# An antibody Fv against a Prevotellaceae ribosomal subunit interface protein

The target was a ribosomal subunit interface protein from Prevotellaceae, possibly a single domain of it. The site was a mostly helical, lysine-rich surface, with a tyrosine and several acidic residues, bordered by the N-terminal segment.

Target sequence: MEFKLKTNKFTATDKLVAYVEKKVAKLEKHDAVQRVELTLEVVKPETSKNKEARLNVVVAGRTIHAEKIADTFEEAVDLCVDVARRELAENKENHS

Starting Fv: VH: EVKLLESGGGLVQPGGSQKLSCAASGFTFSDYFMSWVRQAPGKGLEWIGEIDPVNLAANYTPSLKDKFIISRDNAKNTLYLQMSKVRSEDTALYYCARVDHLSLYYWGQGTTLTVSS VL: DIVMTQAAFSNPVTLGTSASISCRSSKSVSEALGKTLLYWYLQKPGQSPQLLIYQLSKRASGVPDRFSSSGSGTDFTLRISRVEAEDVGVYYCAQDDVDPVTFGGGTKLEIK

The two are predicted to dock like this:
């Protein structure tokens, strides 16, 4: 299992990294997951929703992709993880 | 100094309900996942579940999911465990713990729930 | 659920000698985020559990270096060199590789 975290033009705090690791560790527990890639970026002026997370969850034969923008990186990550978790659950139902 | 203090235990009749609290101090409570763990008399440890500090969603041991509700109030630095339909096997010492490094790193003293038979 | 199995008692040890406590999982405990999510806790008599080892081999804050842990797959070992009287208690292994978190039944360390 591989995890890549990329932060574009900012330095993530230890707190943010810890939250990300906890949320992503749950996805990696799913048997189908081969690799997780997460990119964090500030994408707009600082006065509003400007924290973007882009998540790729690689499974056999395809990649689950989610992009979310929120007021905090933690919220954006949580939203991306929720999308991926639902798609992993649907994938299991379709293939079992 | 990280401090966790559980309360709300005591004697409860079978079929009843109880709500346990865990008061947190010495750290920014809203930054951390929190967990509940219980220990029946003379027995080992059983993880009940955990709760996300951001989206407030809880994750449970599947066999315990319909018995417990974990919640938190970040403004009050308090974690909660709501129990319903208690049975004698729910008699235990209930601990809260703060999650660090993907682990149950800091533990409270526990509060005892006793379910009368 | 992954079942974690421990013997209920260790062989009694003489103070100042080494002890080993074994833990076996019903399924392989694999890596998450490059970390093996296997843990050791100590519960001293009358106390709450305390974390000794996290992520297979890392010692928690304040834990002396005479505690170490190793293993892979399904077999894990906690080693205690130079056992001291305060090491008496019940040692639990736990895994968080697969939900839910599960603990072993505990191994009681006894001093001769």
């Amino acid at each position: 299992m591989e995890f890549k975290l990329k932060t574009n033009k900012f330095t993530a705090t230890d707190k943010l990294v810890a939250y990300v690791e906890k949320k992503v560790a749950k996805l990696e527990k799913h048997d189908a997951v081969q690799r997780v890639e997460l990119t964090l970026e500030v994408v707009k002026p600082e006065t509003s929703k400007n924290k973007e997370a882009r998540l790729n969850v690689v499974v056999a034969g395809r990649t689950i992709h989610a992009e979310k923008i929120a007021d905090t990186f933690e919220e954006a990550v949580d939203l991306c993880v929720d999308v991926a978790r639902r798609e992993l659950a649907e994938n299991k139902e379709n293939h079992s | 100094e990280v401090k966790l203090l559980e309360s709300g235990g005591g004697l409860v009749q079978p079929g009843g309900s109880q709500k346990l609290s865990c008061a947190a101090s010495g750290f920014t409570f809203s930054d951390y996942f929190m967990s509940w763990v219980r220990q029946a008399p003379g027995k080992g440890l059983e993880w009940i579940g955990e709760i996300d500090p951001v989206n407030l969603a809880a994750n449970y041991t599947p066999s315990l999911k319909d018995k417990f509700i974990i919640s938190r109030d970040n403004a009050k630095n308090t974690l909660y465990l709501q129990m319903s339909k208690v049975r004698s096997e729910d008699t235990a010492l209930y601990y809260c713990a703060r999650v660090d490094h993907l682990s149950l790193y800091y533990w409270g003293q526990g509060t005892t729930l006793t379910v009368s038979s | 659920d992954i079942v974690m199995t421990q013997a209920a008692f260790s062989n009694p040890v003489t103070l100042g000698t080494s002890a080993s406590i074994s833990c076996r999982s019903s399924k392989s405990v694999s890596e998450a985020l490059g970390k093996t999510l296997l843990y050791w806790y100590l519960q001293k008599p009358g106390q709450s559990p305390q974390l000794l080892i996290y992520q297979l081999s890392k010692r928690a804050s304040g834990v002396p270096d005479r505690f170490s842990s190793s293993g892979s797959g399904t077999d894990f070992t906690l080693r205690i060199s130079r056992v001291e009287a305060e090491d008496v208690g019940v040692y639990y292994c736990a895994q968080d590789d697969v939900d839910p978190v599960t603990f072993g039944g505990g191994t009681k360390l006894e001093i001769k």

Binder residues are labelled HC (heavy chain) or LC (light chain), and all others belong to the target. Numbering is sequential along each chain. All structures and binding effects were computed, not measured. Each round was compared with the working design, the best so far, and its changes were kept only if it ranked higher.

## Round 1: HC 33

Changing HC phenylalanine 33 to aspartate, in CDR-H1, gave a far poorer predicted binder. The ring had rested against Tyr19, Lys22 and Lys23, and the variant could not be placed reliably. A carboxylate can pair with lysines, but probably could not replace that broad nonpolar surface.

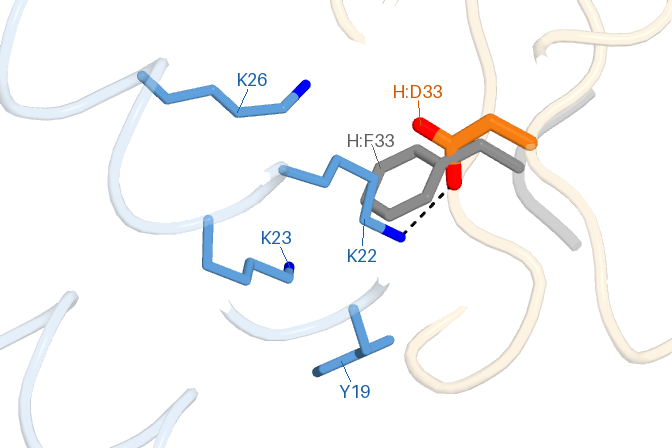
HC phenylalanine 33 to aspartate near Tyr19, Lys22, Lys23 and Lys26, with the old side chain gray, the new one orange and the target blue. These views use one predicted model apiece and draw its polar contacts as dashes; some don't hold up in repeat predictions, and the text doesn't count them.

## Round 2: HC 33 and LC 96

HC phenylalanine 33 to glutamate, with LC aspartate 96 to glutamate in CDR-L3, ranked far lower. LC Asp96 had held Lys29 through a salt bridge and a backbone hydrogen bond. Its charge survived with a longer reach, but the HC ring was gone, and no dependable binding mode emerged.

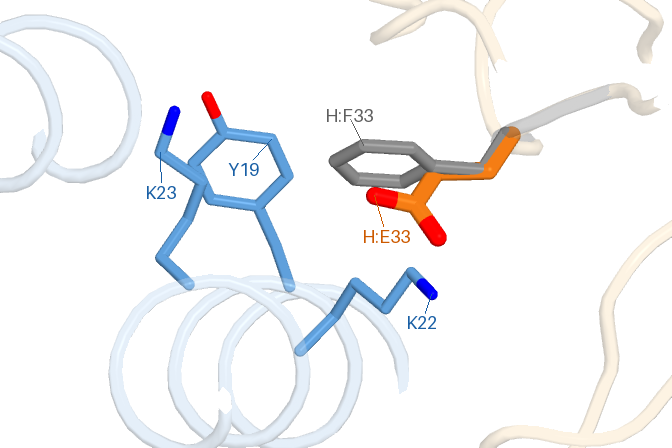
HC phenylalanine 33 to glutamate, overlaid on the earlier pose beside Tyr19, Lys22 and Lys23.

## Round 3: HC 50 and LC 33

The modelled interaction became much weaker with HC glutamate 50 to tryptophan (CDR-H2) and LC leucine 33 to isoleucine (CDR-L1). HC Glu50 had formed salt bridges with Lys22 and Lys26, while LC Leu33 lay against Phe3, Glu21, Val24, Ala25 and Glu28. The variant's placement was uncertain. Lost charge, added bulk or altered branching could each have contributed.

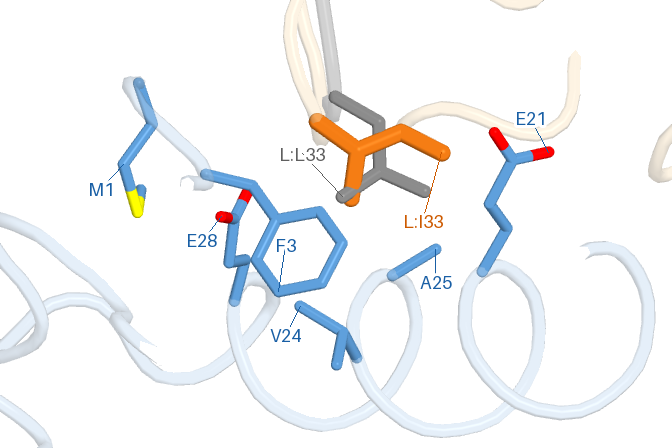
LC leucine 33 to isoleucine among Phe3, Glu21, Val24, Ala25 and Glu28.

## Round 4: HC 52 and LC 33

Combining HC aspartate 52 to tyrosine, in CDR-H2, with LC leucine 33 to phenylalanine produced a much poorer predicted binder. HC Asp52 had hydrogen-bonded to Tyr19 and paired with Lys23. Tyrosine removed that charge, and either new ring may have crowded its site, though no reliable pose was available to show it.

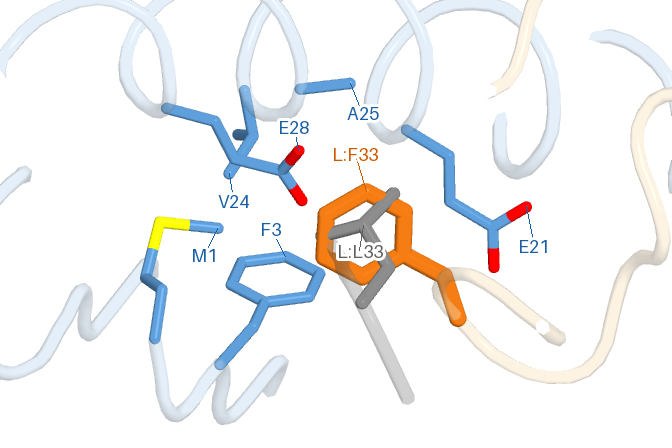
LC leucine 33 to phenylalanine near Phe3, Glu21, Val24, Ala25 and Glu28.

## Round 5: HC 33

On its own, HC phenylalanine 33 to glutamate ranked far lower. The model again failed to settle on a complex. This change alone was therefore enough for a drop like that in round 2, suggesting that a longer acid was no substitute for the ring against Tyr19.

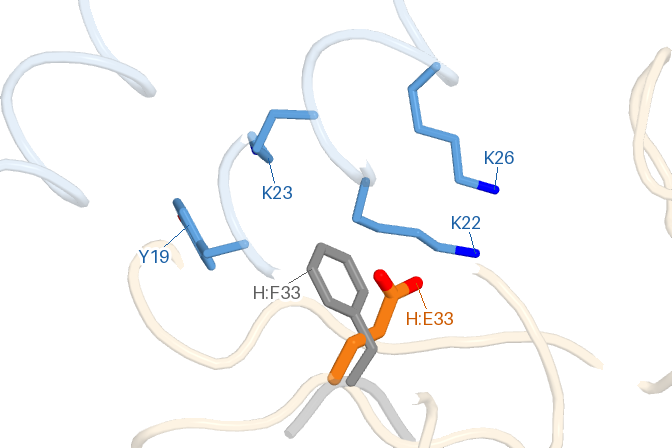
HC phenylalanine 33 to glutamate beside Tyr19, Lys22, Lys23 and Lys26.

## Round 6: LC 98

LC valine 98 to glycine, in CDR-L3, strengthened the modelled interaction and entered the working design. Valine had made no consistent contact, and glycine only grazed Lys29. Nearby, LC Asp97 gained a backbone hydrogen bond to Lys29 and LC Ala32 met Ala25, while LC Leu33 lost side-chain contact with Glu28. Glycine's flexibility may have let the loop settle more favorably.

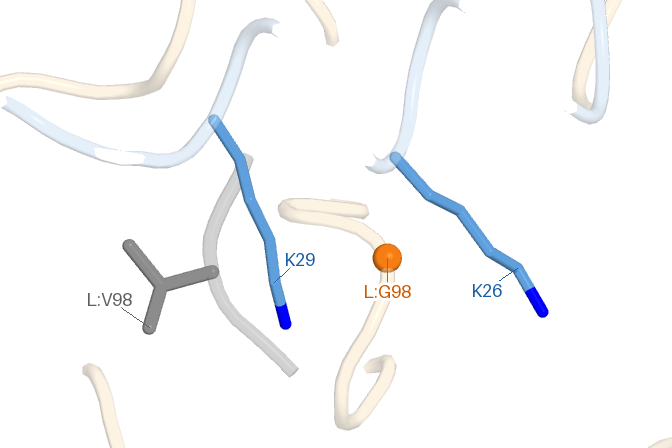
LC valine 98 to glycine near Lys26 and Lys29, with the old binder overlaid on the new pose.

## Round 7: HC 102 and LC 99

With HC leucine 102 to phenylalanine (CDR-H3) and LC aspartate 99 to lysine (CDR-L3), the design ranked far lower. HC Leu102 had lain against Lys22 and Ala25. LC Asp99 had no persistent contact at this stage, although it had initially paired with Lys26 and Lys29. The variant had no trustworthy pose, and either crowding or charge repulsion was a plausible cause.

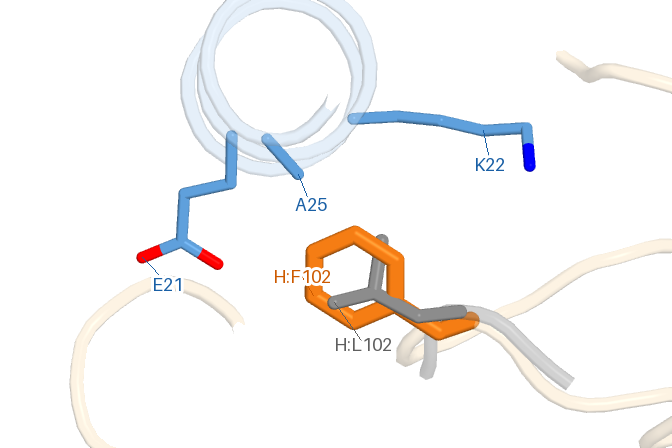
HC leucine 102 to phenylalanine beside Glu21, Lys22 and Ala25.

## Round 8: HC 59 and HC 99

HC asparagine 59 to threonine (CDR-H2) and HC valine 99 to leucine (CDR-H3) together made a better predicted binder, and both were kept. Threonine hydrogen-bonded to Lys26, which asparagine had only brushed. The longer leucine turned a marginal contact with Lys22 into proper packing. These changes suited lysine's polar tip and nonpolar stem respectively, but their contributions were not separated.

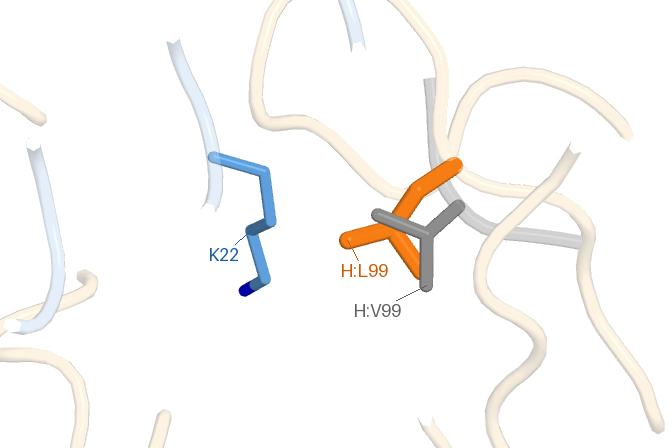
HC valine 99 to leucine next to Lys22.

## Round 9: HC 33 and LC 34

HC phenylalanine 33 to glutamate, joined by LC glycine 34 to isoleucine in CDR-L1, greatly weakened the modelled interaction. LC Gly34 had shared a main-chain hydrogen bond with Met1, and the variant found no convincing placement. Since the HC change had already been damaging alone, little could be learned about isoleucine.

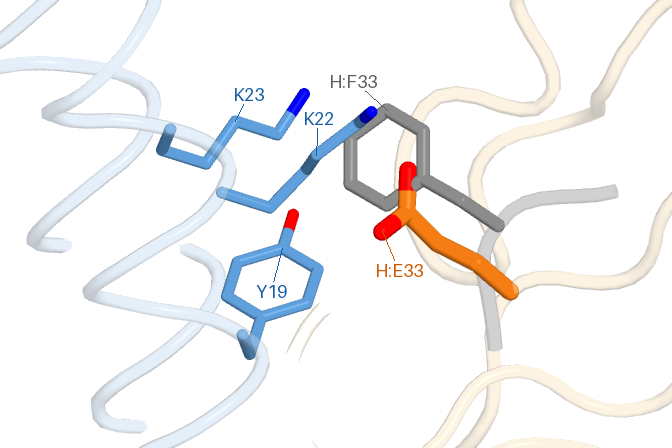
HC phenylalanine 33 to glutamate near Tyr19, Lys22 and Lys23.

## Round 10: HC 52

A much poorer predicted binder resulted from HC aspartate 52 to threonine. Aspartate had engaged Tyr19 and Lys23 despite sitting near the like-charged Asp78. Threonine would remove that repulsion but also the salt bridge, and its complex could not be modelled confidently. The carboxylate's interactions seemed to outweigh their cost.

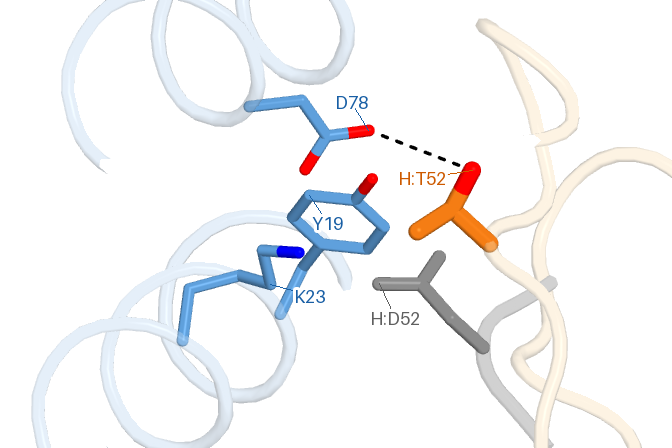
HC aspartate 52 to threonine among Tyr19, Lys23 and Asp78.

## Round 11: HC 52

HC aspartate 52 to glutamate ranked far below the working design. Glutamate kept the Lys23 salt bridge and lay against that lysine, still close to Asp78, but lost both the hydrogen bond and the packing with Tyr19. Charge alone was apparently insufficient, and aspartate's shorter reach seemed to matter too.

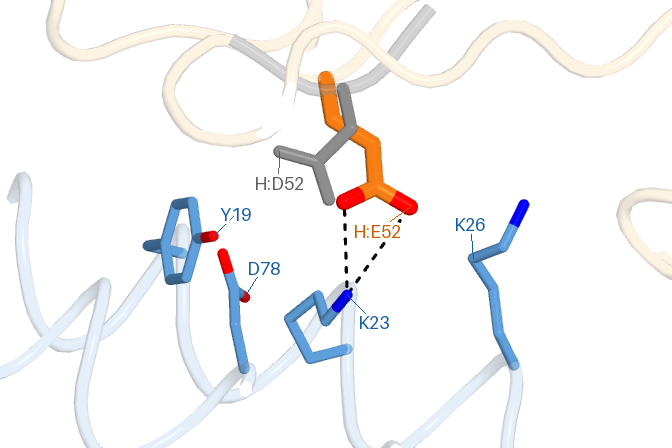
HC aspartate 52 to glutamate with Tyr19, Lys23, Lys26 and Asp78.

## Round 12: HC 33 and HC 55

Pairing HC phenylalanine 33 to tyrosine with HC asparagine 55 to tyrosine, in CDR-H2, left the modelled interaction far weaker. HC Asn55 had hydrogen-bonded to Asp78, and the variant's position on the target was unresolved. Either the added hydroxyl at HC 33 or the bulk at HC 55 may have fitted badly.

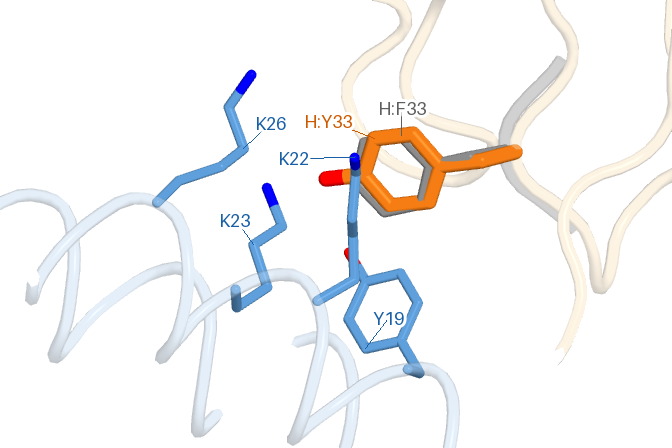
HC phenylalanine 33 to tyrosine beside Tyr19, Lys22, Lys23 and Lys26.

## Round 13: LC 30 and LC 31

LC serine 30 to threonine and LC glutamate 31 to lysine, both in CDR-L1, ranked higher and were carried forward. Threonine lost serine's faint contact with Lys29. Lysine formed a main-chain hydrogen bond with Met1, where glutamate had only skimmed Met1 and Glu28.

Elsewhere, LC Asp96 gained a salt bridge to Lys22 but lost its backbone bond to Lys29, LC Asp99 paired with Lys29, and HC Leu102 left Ala25. Removing an acid near Glu28 may have helped, though neither change was tested alone.

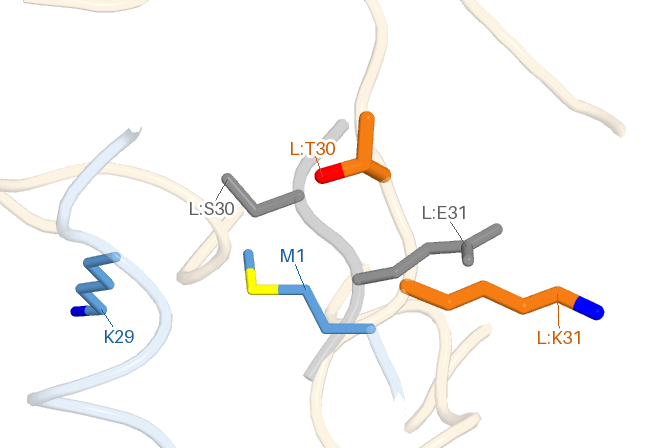
LC serine 30 to threonine and LC glutamate 31 to lysine near Met1 and Lys29.

## Round 14: HC 33

HC phenylalanine 33 to asparagine made the Fv a far poorer predicted binder. The ring had covered Tyr19 and Lys22, whereas asparagine scarcely reached Lys22. LC Lys35 gained a salt bridge to Glu21, and LC Asp99 lost packing with Lys29. Because a neutral amide also fared badly, the missing ring seemed a better explanation at HC 33 than charge.

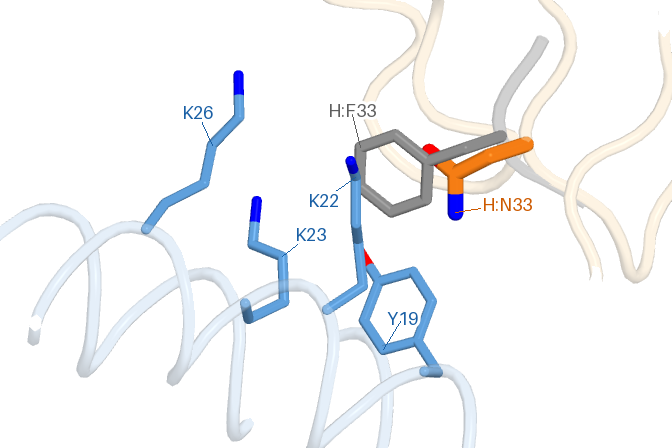
HC phenylalanine 33 to asparagine near Tyr19, Lys22, Lys23 and Lys26.

## Round 15: LC 33 and LC 96

The modelled interaction weakened sharply after LC leucine 33 to lysine and LC aspartate 96 to asparagine. Lysine left the patch around Phe3 and Val24, making only glancing contacts with Met1, Glu2 and Glu28. Asparagine exchanged salt bridges to Lys22 and Lys29 for a hydrogen bond to Lys29. These losses probably outweighed a new salt bridge between LC Lys31 and the target's Asp31.

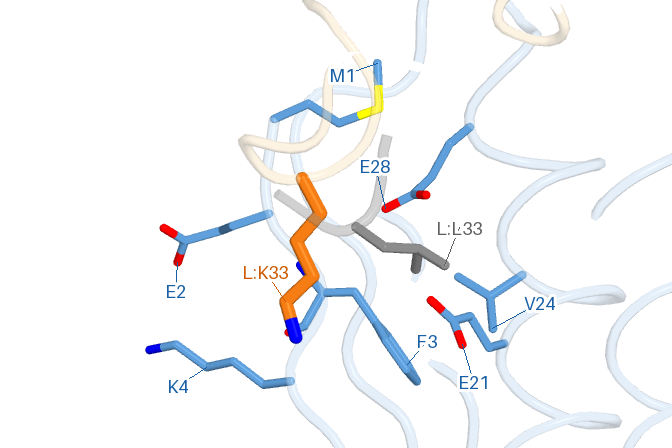
LC leucine 33 to lysine near Met1, Glu2, Phe3, Glu21, Val24 and Glu28.

## Round 16: LC 96 and LC 98

LC aspartate 96 to glutamine, with LC glycine 98 to valine, ranked lower. Neutral glutamine made only slight contact with Lys22 and Lys29, aspartate's former partners. Valine, like glycine, hardly met Lys29, but it undid round 6, so either change could have been responsible. LC Lys31 gained contacts with Lys29 and the target's Asp31, evidently without compensating.

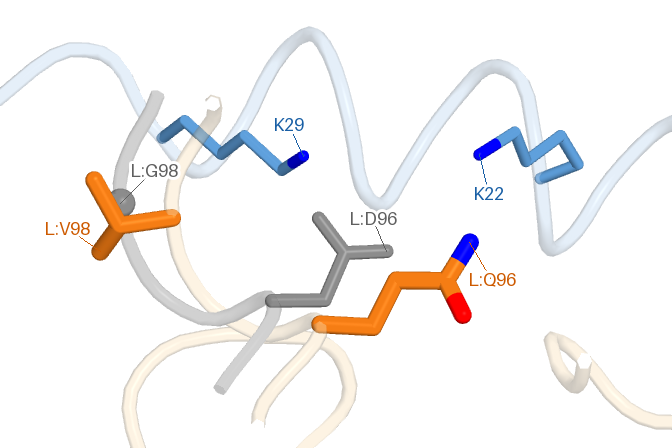
LC aspartate 96 to glutamine and LC glycine 98 to valine beside Lys22 and Lys29.

## Round 17: HC 54 and LC 33

HC valine 54 to threonine (CDR-H2), together with LC leucine 33 to phenylalanine, yielded a much poorer predicted binder. Threonine added a hydrogen bond to Tyr19 but lost valine's contact with Glu74. Phenylalanine occupied leucine's patch and lay against Glu28, without the backbone hydrogen bond to it. These modest differences did not clearly explain so large a drop.

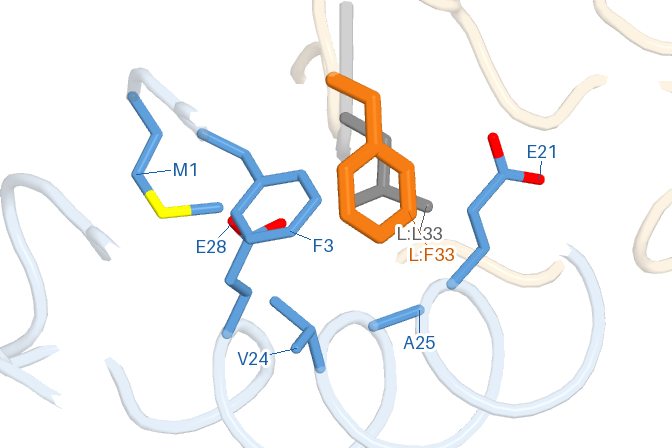
LC leucine 33 to phenylalanine among Phe3, Glu21, Val24, Ala25 and Glu28.

## What the predictions favored

The best design came from round 13 and ranked far above the start, with a confidently predicted interface. It carried HC Thr59, HC Leu99, LC Thr30, LC Lys31 and LC Gly98.

Final Fv: VH: EVKLLESGGGLVQPGGSQKLSCAASGFTFSDYFMSWVRQAPGKGLEWIGEIDPVNLAATYTPSLKDKFIISRDNAKNTLYLQMSKVRSEDTALYYCARLDHLSLYYWGQGTTLTVSS VL: DIVMTQAAFSNPVTLGTSASISCRSSKSVTKALGKTLLYWYLQKPGQSPQLLIYQLSKRASGVPDRFSSSGSGTDFTLRISRVEAEDVGVYYCAQDDGDPVTFGGGTKLEIK

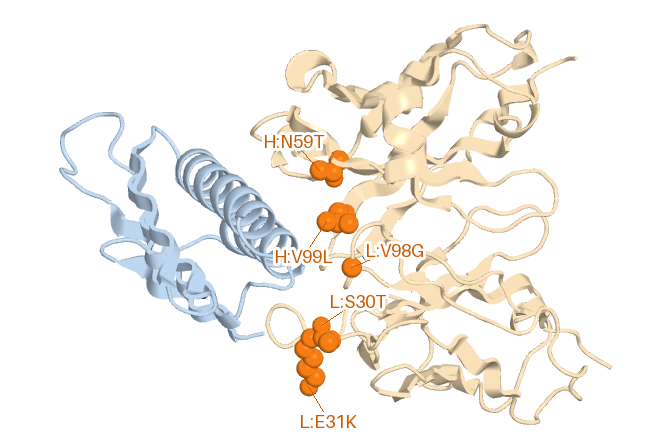
The final complex, with the target pale blue, the binder pale orange and side chains that differ from the start as orange spheres.

The predictions most clearly favored phenylalanine at HC 33, against Tyr19 and Lys22, and a short acid at HC 52, reaching both Tyr19 and Lys23. Glycine was preferred over valine at LC 98.

Evidence from paired changes supported leucine at LC 33 for the Phe3 and Val24 patch, acids at HC 50 and LC 96 for the lysine-rich helix, and leucines at HC 99 and HC 102 along Lys22. It also supported HC Thr59 for its hydrogen bond to Lys26, and LC Thr30 with LC Lys31 near Met1.

The computed results argued against replacing the HC 33 ring with an acid or amide, or lengthening or neutralizing HC Asp52. Every variant that introduced a new aromatic side chain also ranked far lower, though always alongside another change. Overall, the model favored compact acids at the lysine tips, nonpolar contact along their stems, and an undisturbed fit around Tyr19.